# Editing a nanobody against small, acid-soluble spore protein I

The target is small, acid-soluble spore protein I from Bacilli.

Target sequence: MNFQIRQAITSNVQGDSAAEFRDTVEDAIERGDEHLLPGLGVFLEKWWNTSSPDEQQQFTEKLSKAFQN

Starting nanobody, numbered sequentially along the chain: EVQLVESGGGVVQPGGSLRLSCAASGFTISRYNMYWYRQAAGIERELIASITRGGTINYVDSVKGRFTISRDNSENTMYLQMNSLRAEDTGLYYCAKGNPLLIDGDPELIKRFNVWGQGTLVTVSS

Computed backbone of the complex, before any changes:
């Protein structure tokens, strides 16, 4: 089986609404299981590649702050 | 919020039929892998039928030919038609939504990451 994380996750969420994405992310965080982390990585990559430089900068500033405490 | 509500359970004689419903809210049922499980007293929930987002349907041997899984996208509802019911079909029947972040087909991982309904009781009385 040719296992590719990007392709699998993209197929699984094709057409999902914002509410469905929120539920998916919140459920993964609540479960806290590392099996779900690669898929969240695909979400971040997609968001990054479709966001403006200003949005990207705001996100990285929030991450820097979140990991200081 | 993702919610699944099963209904249609009841008491039926051997050889009878029941149709279970799984009404979904908070997501579009046809875009996810969906499952039916059952739990007899004293044992773990067992998978009995599945339908993938691509429409592939699978059954365990014990129900094959007797049970039919389907879905109605206009009502956002999955069904389990149960025919030729037997005493051993007695149990609590659950529908479940697969986790889109899980890409491993291991049955135990799938079961672990499902979102579950509350279950509907089916009793086949002899």
């Amino acid at each position: 089986m040719n296992f590719q994380i990007r392709q699998a996750i993209t197929s699984n969420v094709q057409g999902d609404s914002a509410a469905e994405f929120r539920d998916t992310v919140e459920d993964a965080i609540e479960r806290g299981d590392e099996h779900l982390l690669p898929g969240l990585g695909v979400f971040l990559e997609k968001w990054w590649n479709t966001s403006s430089p200003d949005e990207q900068q705001q996100f990285t500033e929030k991450l820097s702050k979140a990991f200081q405490n | 919020e993702v919610q699944l509500v099963e209904s249609g359970g009841g008491v039926v004689q051997p050889g009878g039929s029941l149709r279970l419903s799984c009404a979904a809210s908070g997501f579009t049922i046809s875009r996810y892998n969906m499952y039916w499980y059952r739990q007899a007293a004293g044992i773990e929930r067992e998978l009995i039928a599945s339908i993938t987002r691509g429409g592939t349907i699978n059954y365990v041997d014990s129900v094959k030919g007797r049970f039919t899984i389907s879905r109605d996208n206009s009502e956002n509802t999955m069904y389990l038609q149960m025919n030729s019911l037997r005493a051993e079909d007695t149990g609590l029947y659950y529908c479940a939504k697969g986790n889109p972040l899980l890409i491993d087909g291991d049955p135990e991982l799938i079961k672990r990451f499902n979102v579950w309904g509350q279950g509907t009781l089916v009793t086949v009385s002899s």

All structures and binding changes here are computed predictions, and none has been checked by experiment.

## Step 1: Y32L

Binder Y32, in CDR1, hydrogen bonds to target D16. With leucine there, predicted binding is weaker. L32 makes no lasting contact, and neighboring binder R31 loses its salt bridges to target D16 and E20. This acidic patch probably needs a polar partner at position 32.

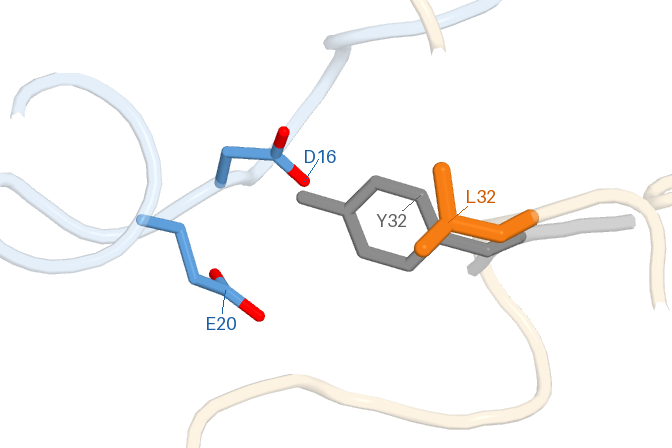
Y32L near target D16 and E20, with the old side chain gray, the new one orange and target residues blue. Each close-up shows one of several predicted models, with close polar atoms joined by dashes; the description keeps to bonds found in a majority of the models.

## Step 2: F113Y

In CDR3, F113 rests against target R31, D33, H35 and L36, and its backbone bonds to that arginine. Tyrosine comes out behind in the prediction. It keeps those contacts and adds hydrogen bonds to target D33 and H35, so the contacts do not explain the loss.

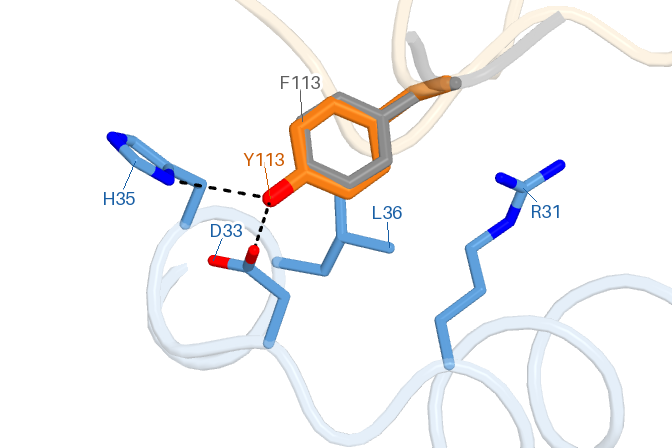
F113Y beside target R31, D33, H35 and L36.

## Step 3: R112H

CDR3's R112 forms a salt bridge with target D33 and a backbone hydrogen bond with target R31. Predicted affinity falls with histidine. The backbone bond survives but the bridge disappears, likely because histidine is shorter and mostly uncharged.

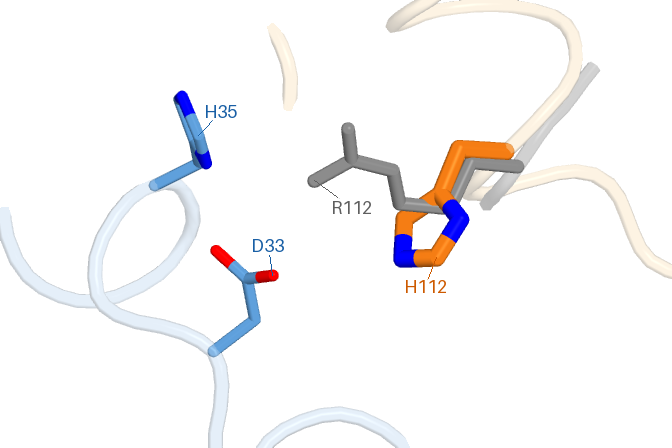
R112H near target D33 and H35.

## Step 4: R31S+N33D+I103V+N114A

In CDR1, binder R31 touches target G15, D16 and E20, while N33 has no steady partner. In CDR3, I103 nestles against target F3, I5, A8 and I9, and N114's backbone bonds to target R31.

The combination is predicted to destabilize the complex. No reliable bound arrangement emerges. Making CDR1 more negative near an acidic patch may contribute, but no edit is isolated.

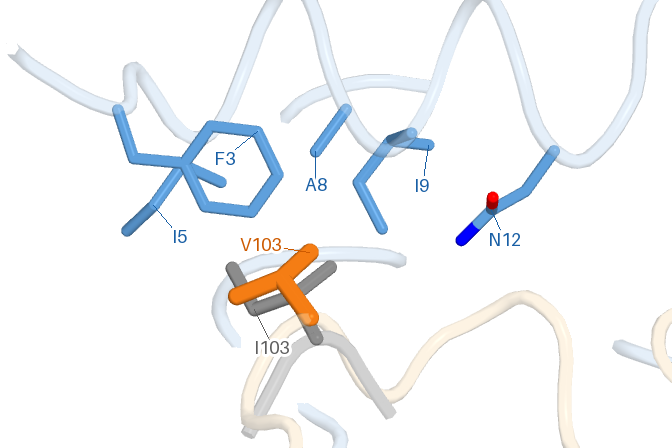
I103V among target F3, I5, A8, I9 and N12.

## Step 5: T28G+R53E+P100D+R112G

The backbones of T28 (CDR1) and P100 (CDR3) bond to target E20 and N12, respectively, and P100 also touches target T24. R53 (CDR2) bonds to the target backbone at S11, N12 and Q14, while R112 pairs with target D33.

Predicted binding is far weaker, and the nanobody cannot be placed with confidence. Removing two arginines and adding two acids plausibly suits this acid-rich surface poorly.

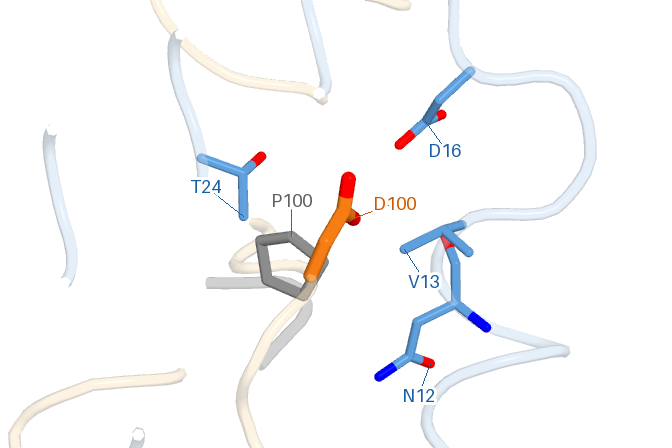
P100D near target N12, V13, D16 and T24.

## Step 6: N99V

N99, in CDR3, hydrogen bonds to target D27. Valine makes predicted affinity fall sharply. The binding geometry becomes uncertain, but valine's side chain cannot hydrogen bond, suggesting that the link to D27 matters.

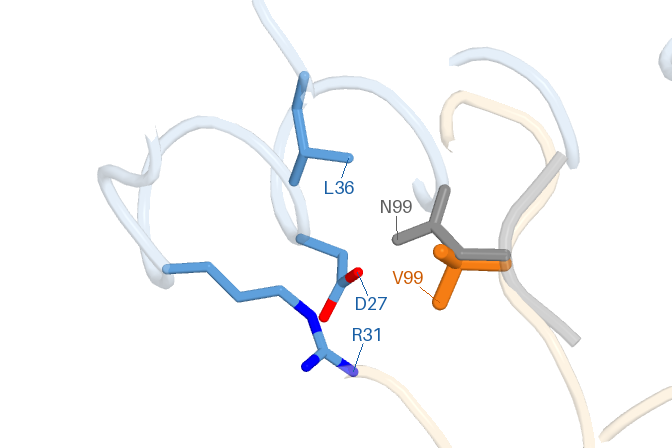
N99V beside target D27, R31 and L36.

## Step 7: R53Y

R53 reaches the target backbone at S11, N12 and Q14, where a helix ends. Tyrosine comes out far behind in the prediction, with no dependable placement. Exposed carbonyls at a helix end generally welcome a flexible, positive hydrogen bond donor, which a rigid, neutral ring probably cannot imitate.

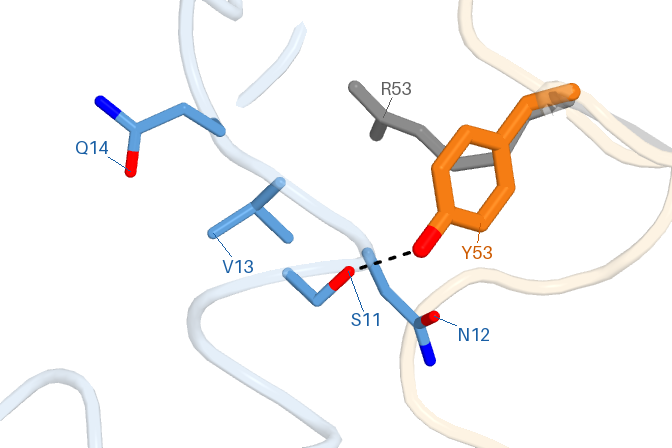
R53Y beside target S11, N12, V13 and Q14.

## Step 8: T28R

T28 meets target E20 through a backbone hydrogen bond. With arginine, predicted binding is about the same, so the starting design remains the parent sequence.

R28 adds a salt bridge to target E20 and a bond to the backbone of target G15, but binder R31 loses those very interactions. The arginines appear to trade partners without a net gain.

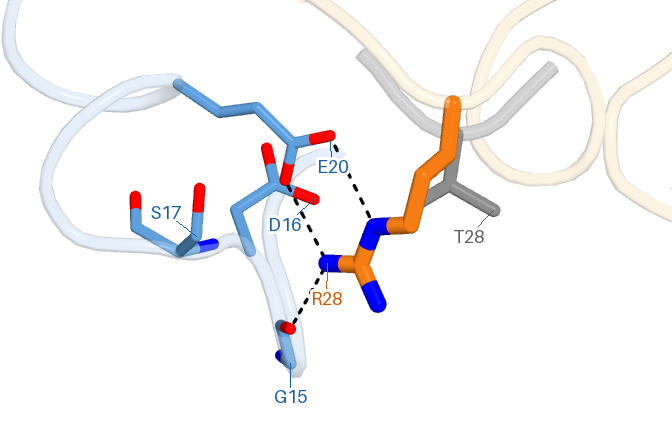
T28R near target G15, D16, S17 and E20.

## Step 9: Y32I+I103D+R112K+F113V

Y32 and R112 engage target D16 and D33, respectively. I103 covers the target's nonpolar patch from F3 to I9, and F113 lies against target R31, D33, H35 and L36.

These edits are predicted to destabilize the complex severely, leaving no trustworthy structure. Aspartate on a nonpolar patch is a reasonable suspect, though the other edits may share the blame.

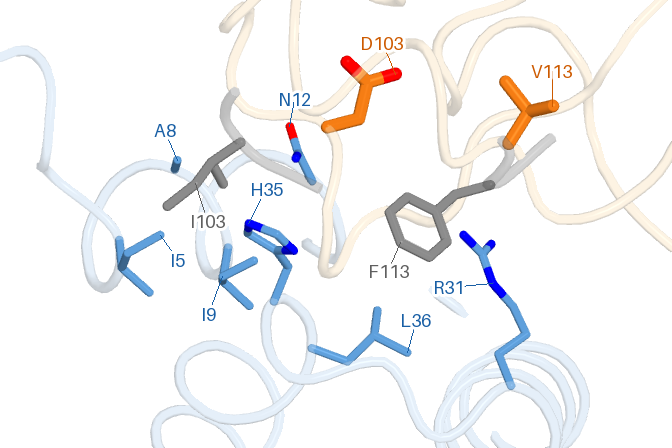
F113V and I103D with target I5, A8, I9, N12, R31, H35 and L36.

## Step 10: T28S+N99L+I103F+F113L

T28 and N99 bond to target E20 and D27, respectively, while I103 packs around target I5 and F113 around target H35. Predicted affinity falls when all four change.

S28 and L113 have no steady partners, and L99 leans on target R31 instead of bonding to D27. F103 touches target M1, F3 and I5 but leaves A8 and I9. The cost may be spread across these sites.

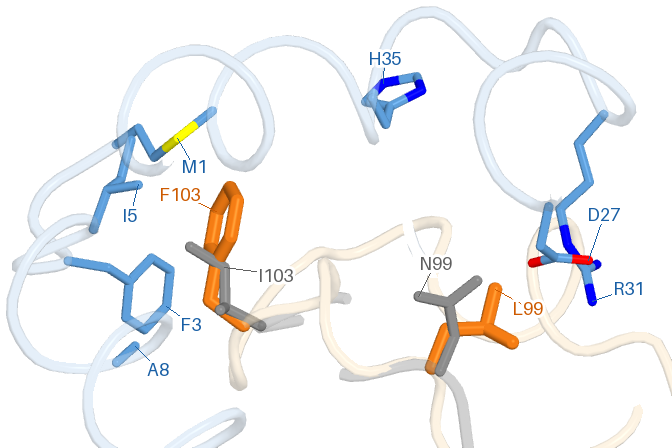
I103F and N99L with target M1, F3, I5, A8, D27, R31 and H35.

## Step 11: R31H

Binder R31 packs against target G15, bonds to its backbone and forms salt bridges with target D16 and E20. Histidine comes out ahead in the prediction and joins the parent sequence.

H31 both hydrogen bonds to and rests against those acids. Binder Y32 also gains packing with target E20, and R53 a salt bridge with target D16. The compact ring may fit this patch better than a long arginine.

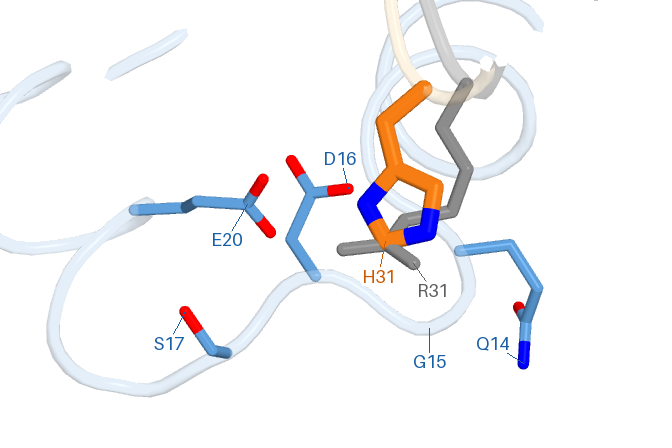
R31H beside target Q14, G15, D16, S17 and E20.

## Step 12: H31K+R53H+F113L+N114F

H31 bonds to target D16 and E20, and R53 engages target N12, Q14 and D16. F113 sits by target H35, and both it and N114 make backbone bonds to target R31.

Predicted binding is weaker than for the new parent sequence. K31 only packs against target E20, H53 bonds only to target S11, L113 leaves target H35, and F114 merely grazes target R31. Binder N99 also releases target D27, so a thinner polar network is a likely cause.

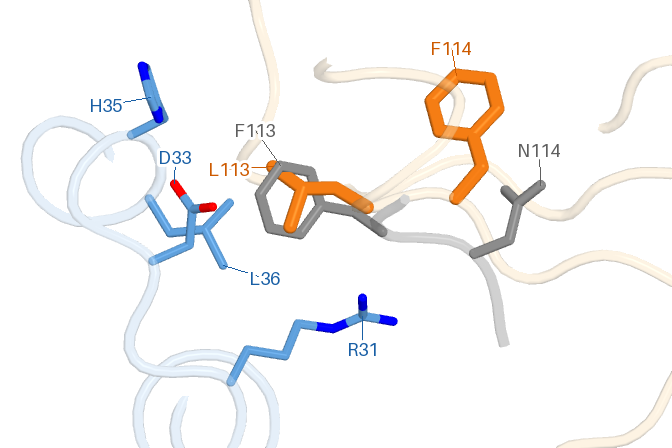
F113L and N114F near target R31, D33, H35 and L36.

## Step 13: R53K+D106S+F113N+N114A

R53 contacts target N12, Q14 and D16, whereas CDR3's D106 has no regular partner. F113 covers target R31, D33, H35 and L36, and N114's backbone bonds to target R31.

The set is predicted to stabilize the complex, and all four edits carry forward. K53 bonds to the target backbone at S11, N12 and Q14. N113 hydrogen bonds to target D33 and touches target L36, which binder L102 now also reaches. A114 keeps the backbone bond, and S106 stays unengaged. A better polar fit is plausible, but no single edit can take the credit.

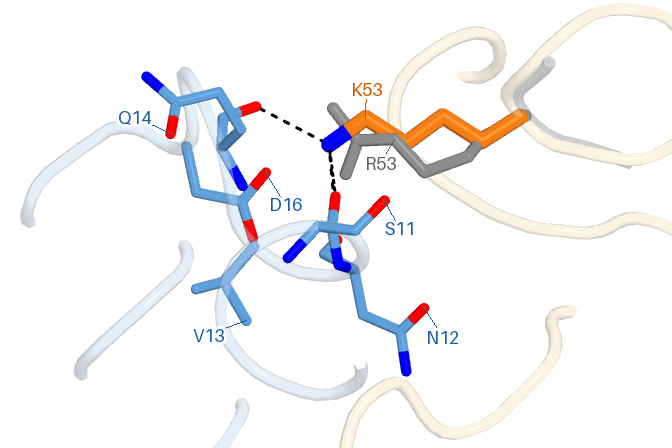
R53K beside target S11, N12, V13, Q14 and D16.

## Step 14: H31R

H31 hydrogen bonds to target D16 and E20. Restoring arginine makes predicted affinity fall steeply. Binder R31 regains its salt bridges, but K53 loses its bond to target Q14 and framework V2 leaves target D23. These changes hardly explain so large a drop, though its direction agrees with step 11.

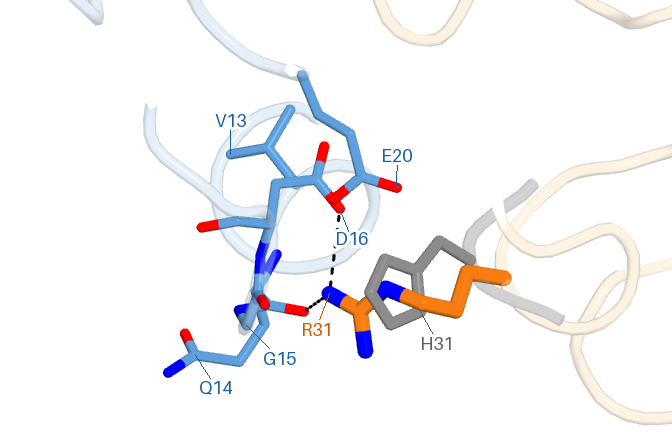
H31R near target V13, Q14, G15, D16 and E20.

## Step 15: Y32R

Y32 hydrogen bonds to target D16 and lies against target E20. Predicted affinity rises with arginine, which enters the parent sequence. R32 forms a salt bridge with D16, and that charge pairing apparently outweighs the lost packing.

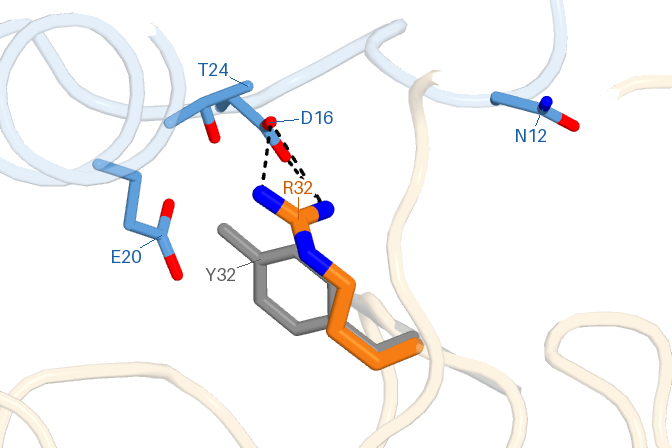
Y32R with target N12, D16, E20 and T24.

## Step 16: R32L+L101D+N113D+V115A

R32 pairs with target D16. In CDR3, L101 sits among target T24, L36, G39, L40 and F43, N113 bonds to target D33, and V115 just brushes target R31.

This variant comes out far behind in the prediction, without a credible docking arrangement. Likely liabilities include the lost salt bridge, a charge in a nonpolar pocket and an acid facing target D33.

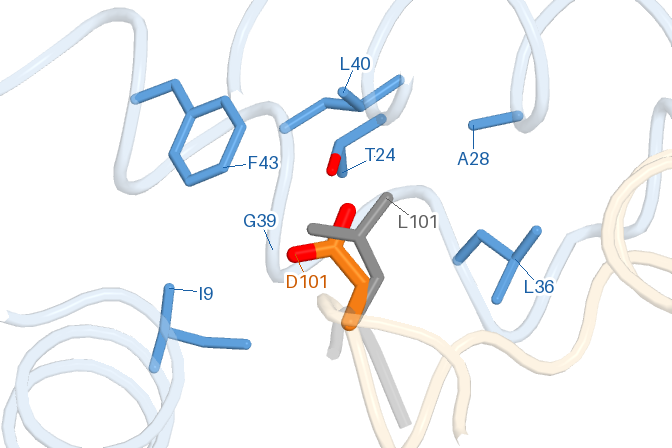
L101D, laid onto the earlier design's pose, among target I9, T24, A28, L36, G39, L40 and F43.

## Step 17: R32Y+N99P+P100K+L101F

R32 and N99 hold target D16 and D27, respectively. P100 touches target N12 and T24, and L101 occupies the pocket around target L40.

Predicted binding is much weaker. Yet K100 gains a salt bridge with target D16, and F101 additionally reaches target I9 and A28. Y32, now against target E20, loses D16, and P99 loses D27. Those losses, or strain in the loop, may outweigh the added contacts.

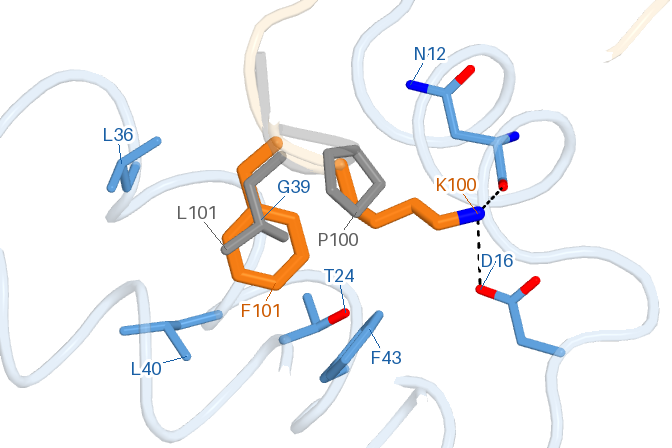
L101F and P100K with target N12, D16, T24, L36, G39, L40 and F43.

## Step 18: R32K

R32 makes a salt bridge with target D16. Lysine is predicted to destabilize the complex, so arginine stays. K32 keeps the bridge and adds a bond to the backbone of target N12, but binder F27 and T28 lose target E20, and H31 loses its bond to D16. Arginine's shape may help keep CDR1 seated.

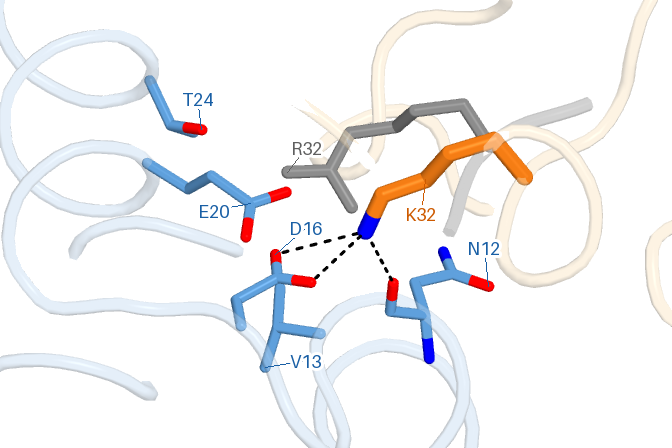
R32K near target N12, V13, D16, E20 and T24.

## The resulting design: R31H+Y32R+R53K+D106S+F113N+N114A

The best design dates from step 15. Its predicted binding is far stronger than the starting nanobody's, and its interface is modelled confidently.

Final sequence: EVQLVESGGGVVQPGGSLRLSCAASGFTISHRNMYWYRQAAGIERELIASITKGGTINYVDSVKGRFTISRDNSENTMYLQMNSLRAEDTGLYYCAKGNPLLIDGSPELIKRNAVWGQGTLVTVSS

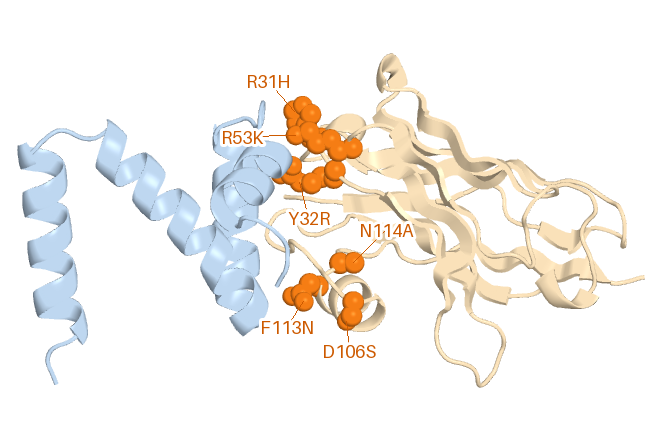
The whole final complex, with the target pale blue, the binder pale orange and side chains that differ from the start as orange spheres.

## What this target wants from a binder

In CDR1, the predictions favor histidine at 31 and arginine at 32, facing target D16 and E20. Charge alone is insufficient, since arginine at 31 and lysine at 32 both trail. In CDR2, they favor a flexible, positive donor at 53 for the target backbone at S11, N12 and Q14.

In CDR3, they favor N99 against target D27 and R112 against target D33, with backbone bonds from positions 112 to 114 holding target R31. Asparagine at 113 is supported only as part of a combination. Nonpolar L101 fills the pocket around target L40 and F43, and I103 covers target F3, I5, A8 and I9, although neither position is edited alone.

The predictions argue against leucine at 32, tyrosine at 53 or 113, valine at 99, histidine at 112 and, less directly, acids at 101 or 103. Extra contacts do not guarantee stronger predicted binding, so check what neighboring residues give up.